Researcher: The binder covers a surface of loops and helical residues, mixing hydrophobic and acidic side chains, on a MIP18 family-like domain-containing protein from the Patescibacteria group.

The target sequence is: MSPKKKSLEDQIRTKLKLVLDPELGVSILDLGLIYEIVTDKEGVCLITMTLTTIGCPLFAQIQKEVEDRVMEIPAINEVKIELTFDPPWTIDKMTEEAKIQLGLD

The starting nanobody is: EVQLVESGGGVVQPGGSLRLSCAASGFTIRDRILYWYRQAAGIERELIASINIHDITTYVDSVKGRFTISRDNSENTMYLQMNSLRAEDTGLYYCAALEVRNKRLKFYWGQGTLVTVSS

Predicted starting complex, target first:
Amino acid sequence: MSPKKKSLEDQIRTKLKLVLDPELGVSILDLGLIYEIVTDKEGVCLITMTLTTIGCPLFAQIQKEVEDRVMEIPAINEVKIELTFDPPWTIDKMTEEAKIQLGLD
Amino acid sequence: EVQLVESGGGVVQPGGSLRLSCAASGFTIRDRILYWYRQAAGIERELIASINIHDITTYVDSVKGRFTISRDNSENTMYLQMNSLRAEDTGLYYCAALEVRNKRLKFYWGQGTLVTVSS
Repeated sequence: MSPKKKSLEDQIRTKLKLVLDPELGVSILDLGLIYEIVTDKEGVCLITMTLTTIGCPLFAQIQKEVEDRVMEIPAINEVKIELTFDPPWTIDKMTEEAKIQLGLD
Repeated sequence: EVQLVESGGGVVQPGGSLRLSCAASGFTIRDRILYWYRQAAGIERELIASINIHDITTYVDSVKGRFTISRDNSENTMYLQMNSLRAEDTGLYYCAALEVRNKRLKFYWGQGTLVTVSS
């Protein structure tokens, strides 16, 4: 028996939902900050992500929490994070739930 | 000239209460998400409470049940009622407002008001 219903990427996204942006108090996943998740056979996870503001001094805090949460998954041996601002983040990247939570609807 | 000015800080004994005010000028608070942050010496500032344009509030666990965020749109002022104060609540308290401009987010910050909880 295997719980085939939950892919490795789905497991990673579940962990990312728990990581909150420290300025907004909203999940980085719901803010639309995660652009790409790629895993390989060796258990290396590359996460391409952005920030709502350029030069955020709290990126290191977000990065550490992402690494800690994703490393909880047994199949993951290493997490690499790539920060990008291309394409630029906008509020259109947010889930509807996040927009409602922040009053941006 | 967007400006946020906090007031109401001071020295209080443990178990006491304070009410902080955040007066806004240059914009109307009705259309903004508003926040209270605090910063203890030597650490990063932390979000402690928020209120959105629909008056839905959030609080971090450490203040939940003790602090109440509110606003008065007619006075263009936000408040933080702080009850059952503890030594750990000592710090500089900032208000902030979130603006959406060109689909981007911008924070406006006050200068802070000092709260000291000490016997």

Numbering runs sequentially along each chain, without an antibody scheme. What kind of evidence do we have?

Modeller: Every structure and outcome here is a computed prediction, and none comes from an assay. Each trial is compared with the baseline, the best design so far.

Researcher: What does R104Q do in the binder's CDR3?

Modeller: It is expected to help, and it enters the baseline. Arginine only grazes target T52, I54, P88 and W89, whereas glutamine hydrogen-bonds to the W89 backbone. The shorter, neutral side chain seems better placed to reach that partner.

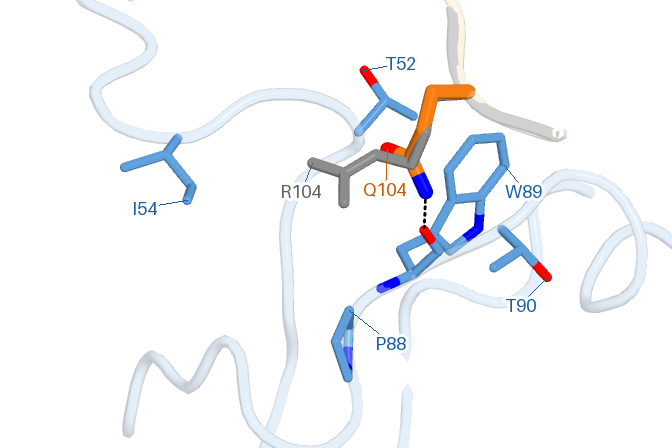
R104Q beside target T52, I54, P88, W89 and T90, with the old side chain gray, the new one orange and target residues blue. Dashes in these pictures mark polar contacts in a single prediction; the description keeps to bonds found in a majority of the models.

Researcher: And K103H, next door?

Modeller: That should hurt badly, so lysine stays. It lies against target T90 and D92, forms a salt bridge with D92 and pairs backbones with I91. The variant has no reliable pose, but histidine, shorter and mostly uncharged, probably cannot keep the salt bridge.

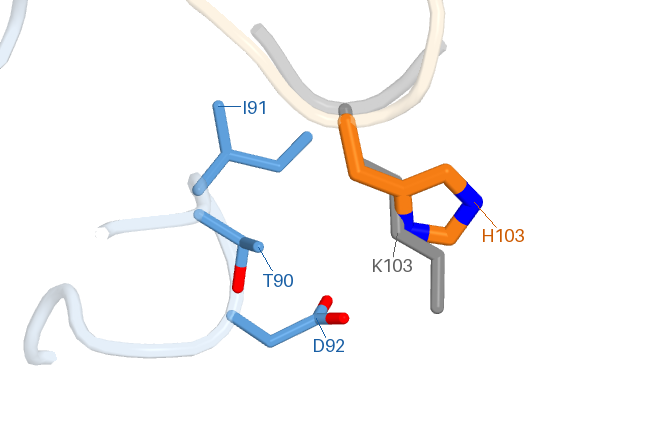
K103H with target T90, I91 and D92.

Researcher: What about N52D in CDR2 together with F107L in CDR3?

Modeller: The pair is expected to hurt and is dropped. In the baseline, binder N52 skims target residues I100 to G103, and binder F107 rests on target L24. The variant cannot be placed with confidence, and this trial does not separate the substitutions.

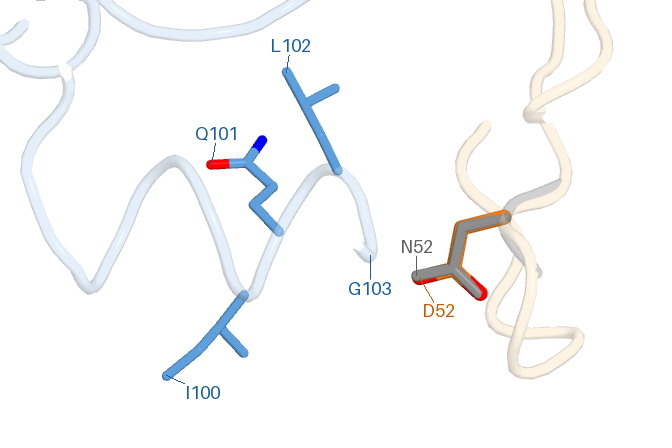
N52D laid onto the earlier design's pose, near target I100, Q101, L102 and G103.

Researcher: How does L105I fare in CDR3?

Modeller: It is predicted to hurt, so the baseline stands. Leucine touches target L24, T52, W89 and I91, while isoleucine keeps only T52 and W89. Binder I53 also loses target G103, and binder V100 loses target L104. Branching nearer the backbone may fit this largely hydrophobic patch less well.

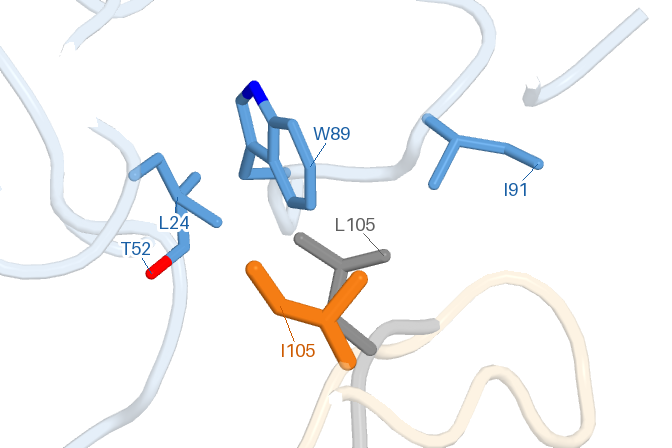
L105I among target L24, T52, W89 and I91.

Researcher: What happens with N52D alone?

Modeller: The prediction is that it hurts severely, and it is set aside. No dependable pose emerges. Asparagine's contacts are light, so the cost may come from putting a negative charge near the target's backbone carbonyls. This substitution could account for the earlier pair's setback without any harm from F107L.

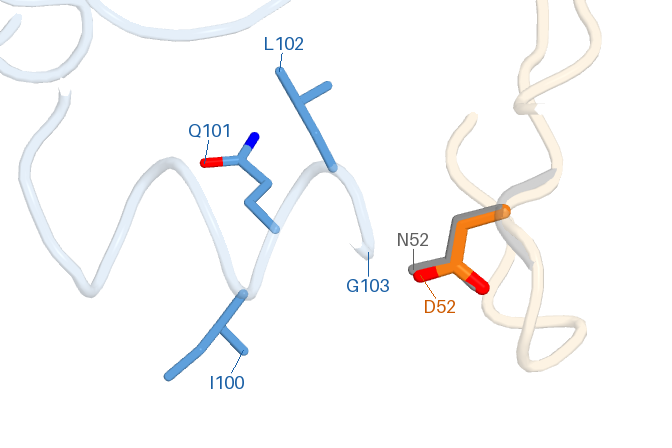
N52D superimposed on the earlier design's pose, with target I100, Q101, L102 and G103.

Researcher: And D55G with I56R, both in CDR2?

Modeller: They are expected to make little difference, and neither is kept. Binder position 55 has no lasting contact either way. The arginine adds a hydrogen bond to the target I100 backbone, and binder E44 gains target Q61, but binder I53 loses target G103. New contacts need not bring a net gain.

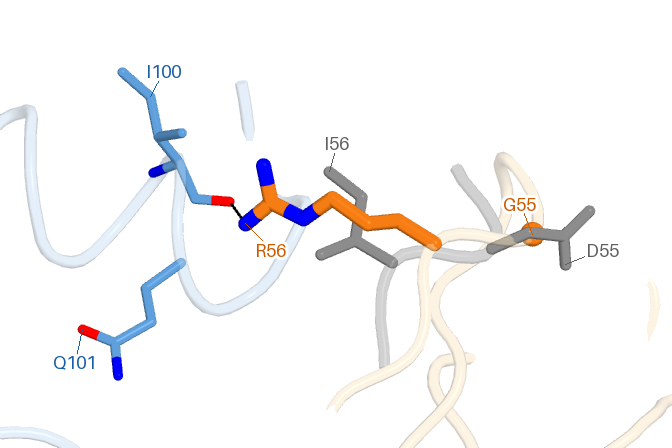
I56R and D55G with target I100 and Q101.

Researcher: What does N52I do?

Modeller: It comes out about neutral, so asparagine remains. Isoleucine just brushes target Q101. Elsewhere, binder Y35 engages target E23, binder Y37 shifts its hydrogen bond from that residue's backbone to its side chain, and binder F107 leaves target L24. Tolerance of isoleucine suggests that aspartate's problem is its charge.

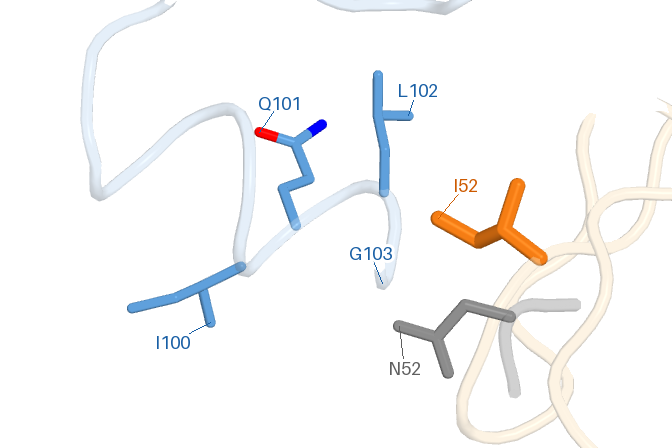
N52I near target I100, Q101, L102 and G103.

Researcher: Back in CDR3, what about Q104I?

Modeller: This is expected to hurt greatly, and glutamine stays. The variant has no trustworthy pose. Isoleucine's side chain cannot hydrogen-bond to the target W89 backbone, and since it also falls below arginine, the site seems to prefer something polar and flexible.

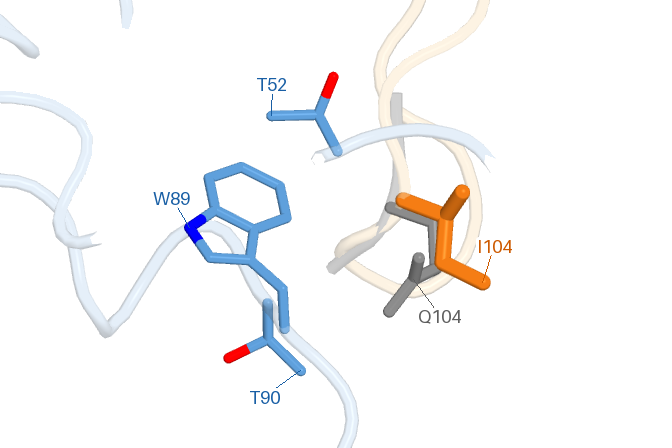
Q104I with target T52, W89 and T90.

Researcher: And I33L in CDR1 combined with Q104Y?

Modeller: Together they should hurt badly, so both are discarded. Baseline I33 sits against target L102 and L104, while binder Q104 bonds to the target W89 backbone. A reshaped aliphatic side chain or a bulky ring could disturb these contacts, but the pose is uncertain and neither substitution is isolated.

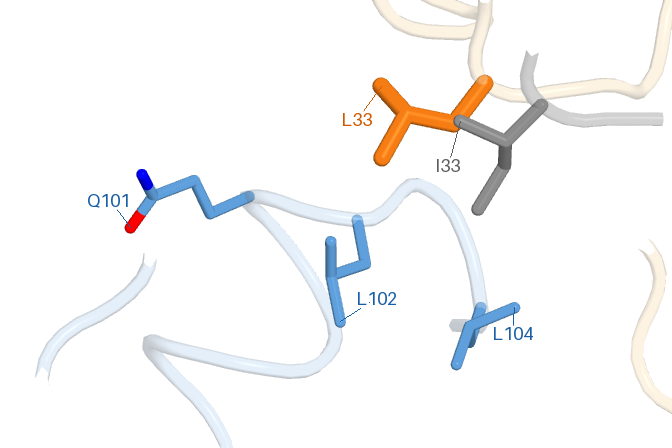
I33L beside target Q101, L102 and L104.

Researcher: How does K103M compare with the baseline?

Modeller: It is expected to hurt and is not retained. No convincing pose is found. Methionine approximates lysine's long chain without the charge, which, alongside the histidine result, points to the salt bridge with target D92 as valuable.

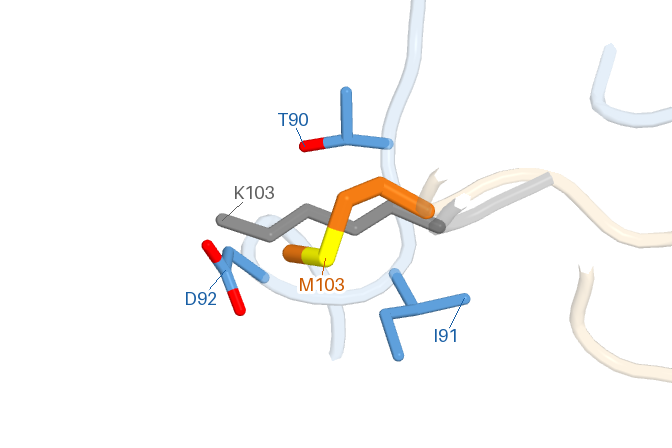
K103M with target T90, I91 and D92.

Researcher: What about H54L in CDR2 with F107M?

Modeller: That combination is predicted to hurt a great deal, leaving the baseline unchanged. Binder H54 hydrogen-bonds to target D105, which leucine's side chain cannot do, and methionine replaces the ring resting on target L24. The variant's placement is unresolved, and either change could be responsible.

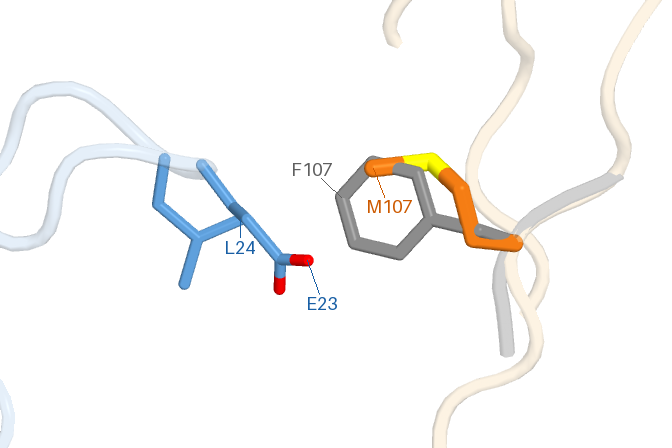
F107M laid onto the earlier design's pose, beside target E23 and L24.

Researcher: What does E99G do in CDR3?

Modeller: It is expected to help and joins the baseline. Neither residue holds a contact with the target. Binder Y35 gains packing and a backbone hydrogen bond at target E23, and binder Y37 switches to the E23 side chain, while binder I53 and L105 lose target G103 and I91, respectively. Similar tyrosine changes accompany the neutral N52I, so the contacts do not explain the gain. Loop flexibility or removing a negative charge might.

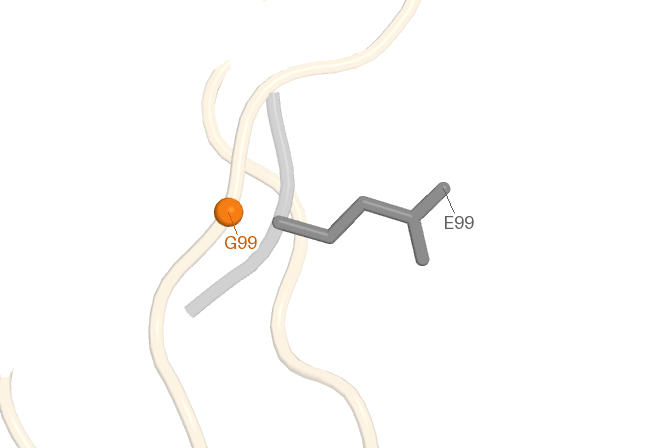
E99G, with no target residue close enough to be drawn.

Researcher: And D31G in CDR1 with K106V in CDR3?

Modeller: These should help, and both are carried forward. Binder position 31 grazes target G103 before and after. Valine lightly touches target T53 and I54, where lysine has no persistent contact. Binder Q104 now leans on target T53, binder L105 forms a backbone hydrogen bond with it, and binder I53 regains target G103. CDR3 may be seated better, though neither substitution can be credited alone.

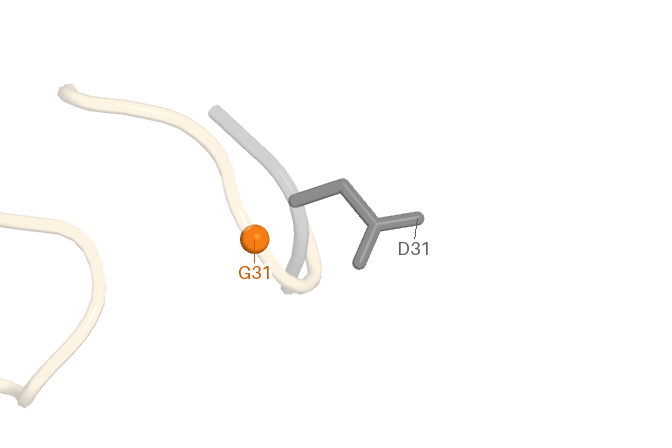
D31G, with no target residue near enough to show.

Researcher: What about Y35H in CDR1 with L105Q?

Modeller: They are expected to hurt severely and are left out. Binder Y35 holds target E23, and binder L105 nestles among target L24, T52, I54, W89, I91 and M94. A polar amide plausibly suits that hydrophobic setting poorly, and histidine may fall short of E23. With both changed and no reliable pose, the cause stays open.

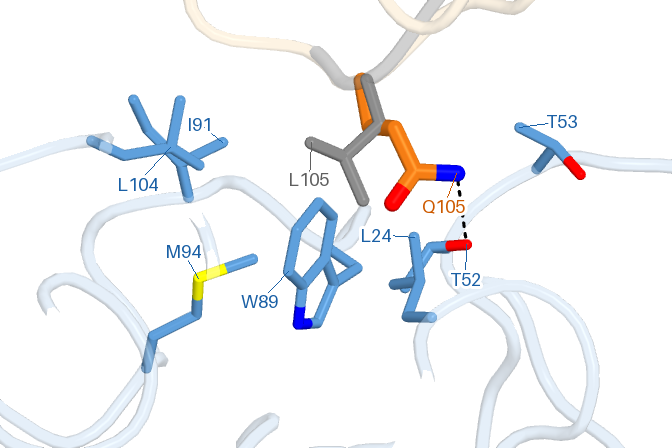
L105Q among target L24, T52, T53, W89, I91, M94 and L104.

Researcher: How do G31A and I33T fare in CDR1?

Modeller: The pair should hurt greatly, so the baseline holds. Alanine, like glycine, skims target G103. Threonine only brushes target L102, where isoleucine is well seated, although binder L98 picks up contact there. Lost hydrophobic packing is a plausible cause, but alanine could also restrict the loop.

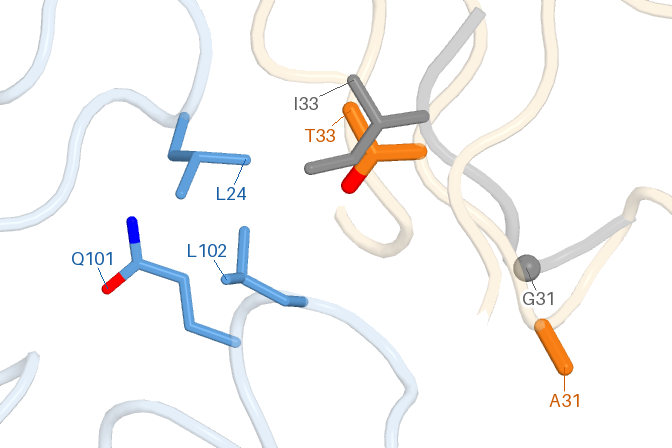
I33T and G31A with target L24, Q101 and L102.

Researcher: And L98V in CDR3?

Modeller: It is expected to hurt badly, and leucine stays. Leucine presses against target L24, whereas valine only grazes target L24, L102 and L104. Binder Y35 and F107 move onto L24, and binder Y35 and Y37 lose their hydrogen bonds to target E23. The shorter side chain apparently leaves a gap that its neighbours fill at a cost.

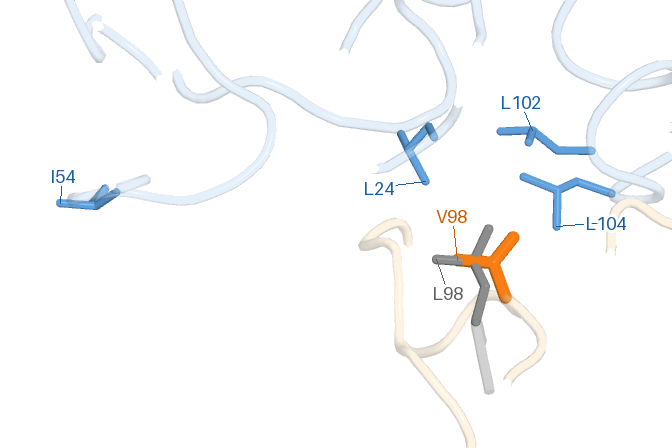
L98V with target L24, I54, L102 and L104.

Researcher: Which design ranks highest overall?

Modeller: The one carrying D31G, E99G, R104Q and K106V. Its predicted binding is far better than the start's, with moderate confidence in the modelled interface.

Its sequence is: EVQLVESGGGVVQPGGSLRLSCAASGFTIRGRILYWYRQAAGIERELIASINIHDITTYVDSVKGRFTISRDNSENTMYLQMNSLRAEDTGLYYCAALGVRNKQLVFYWGQGTLVTVSS

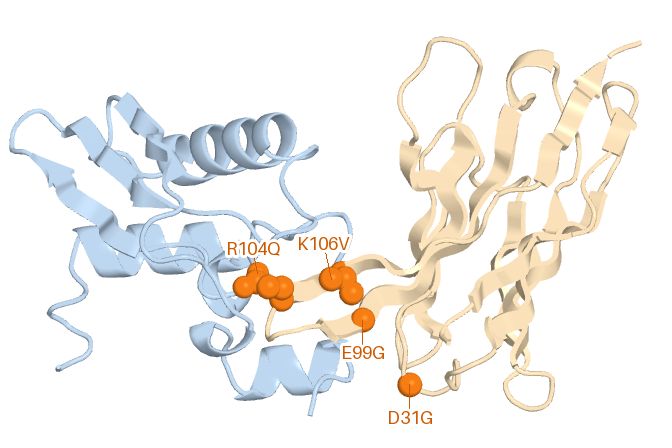
The whole final complex, with the target pale blue, the binder pale orange and side chains that differ from the start as orange spheres.

Researcher: What does this target want from a binder?

Modeller: The predictions favor closely fitted hydrophobic side chains: binder L105 in the patch around target W89, binder L98 on target L24, and probably binder I33 on target L102. Around these, they favor binder K103 for its charge opposite target D92, and binder Q104 for its hydrogen bond to the target W89 backbone. Binder Y35, Y37 and F107 surround target E23, though their individual worth is untested. Glycine is preferred to glutamate at binder position 99, and binder G31 and V106 are supported as a pair.

In the binder, the predictions argue against aspartate at 52, a shorter side chain at 98, losing the positive charge at 103, and isoleucine at 104 or 105. Even swaps between similar hydrophobic residues are expected to cost binding when they change reach or branching at the centre of this interface.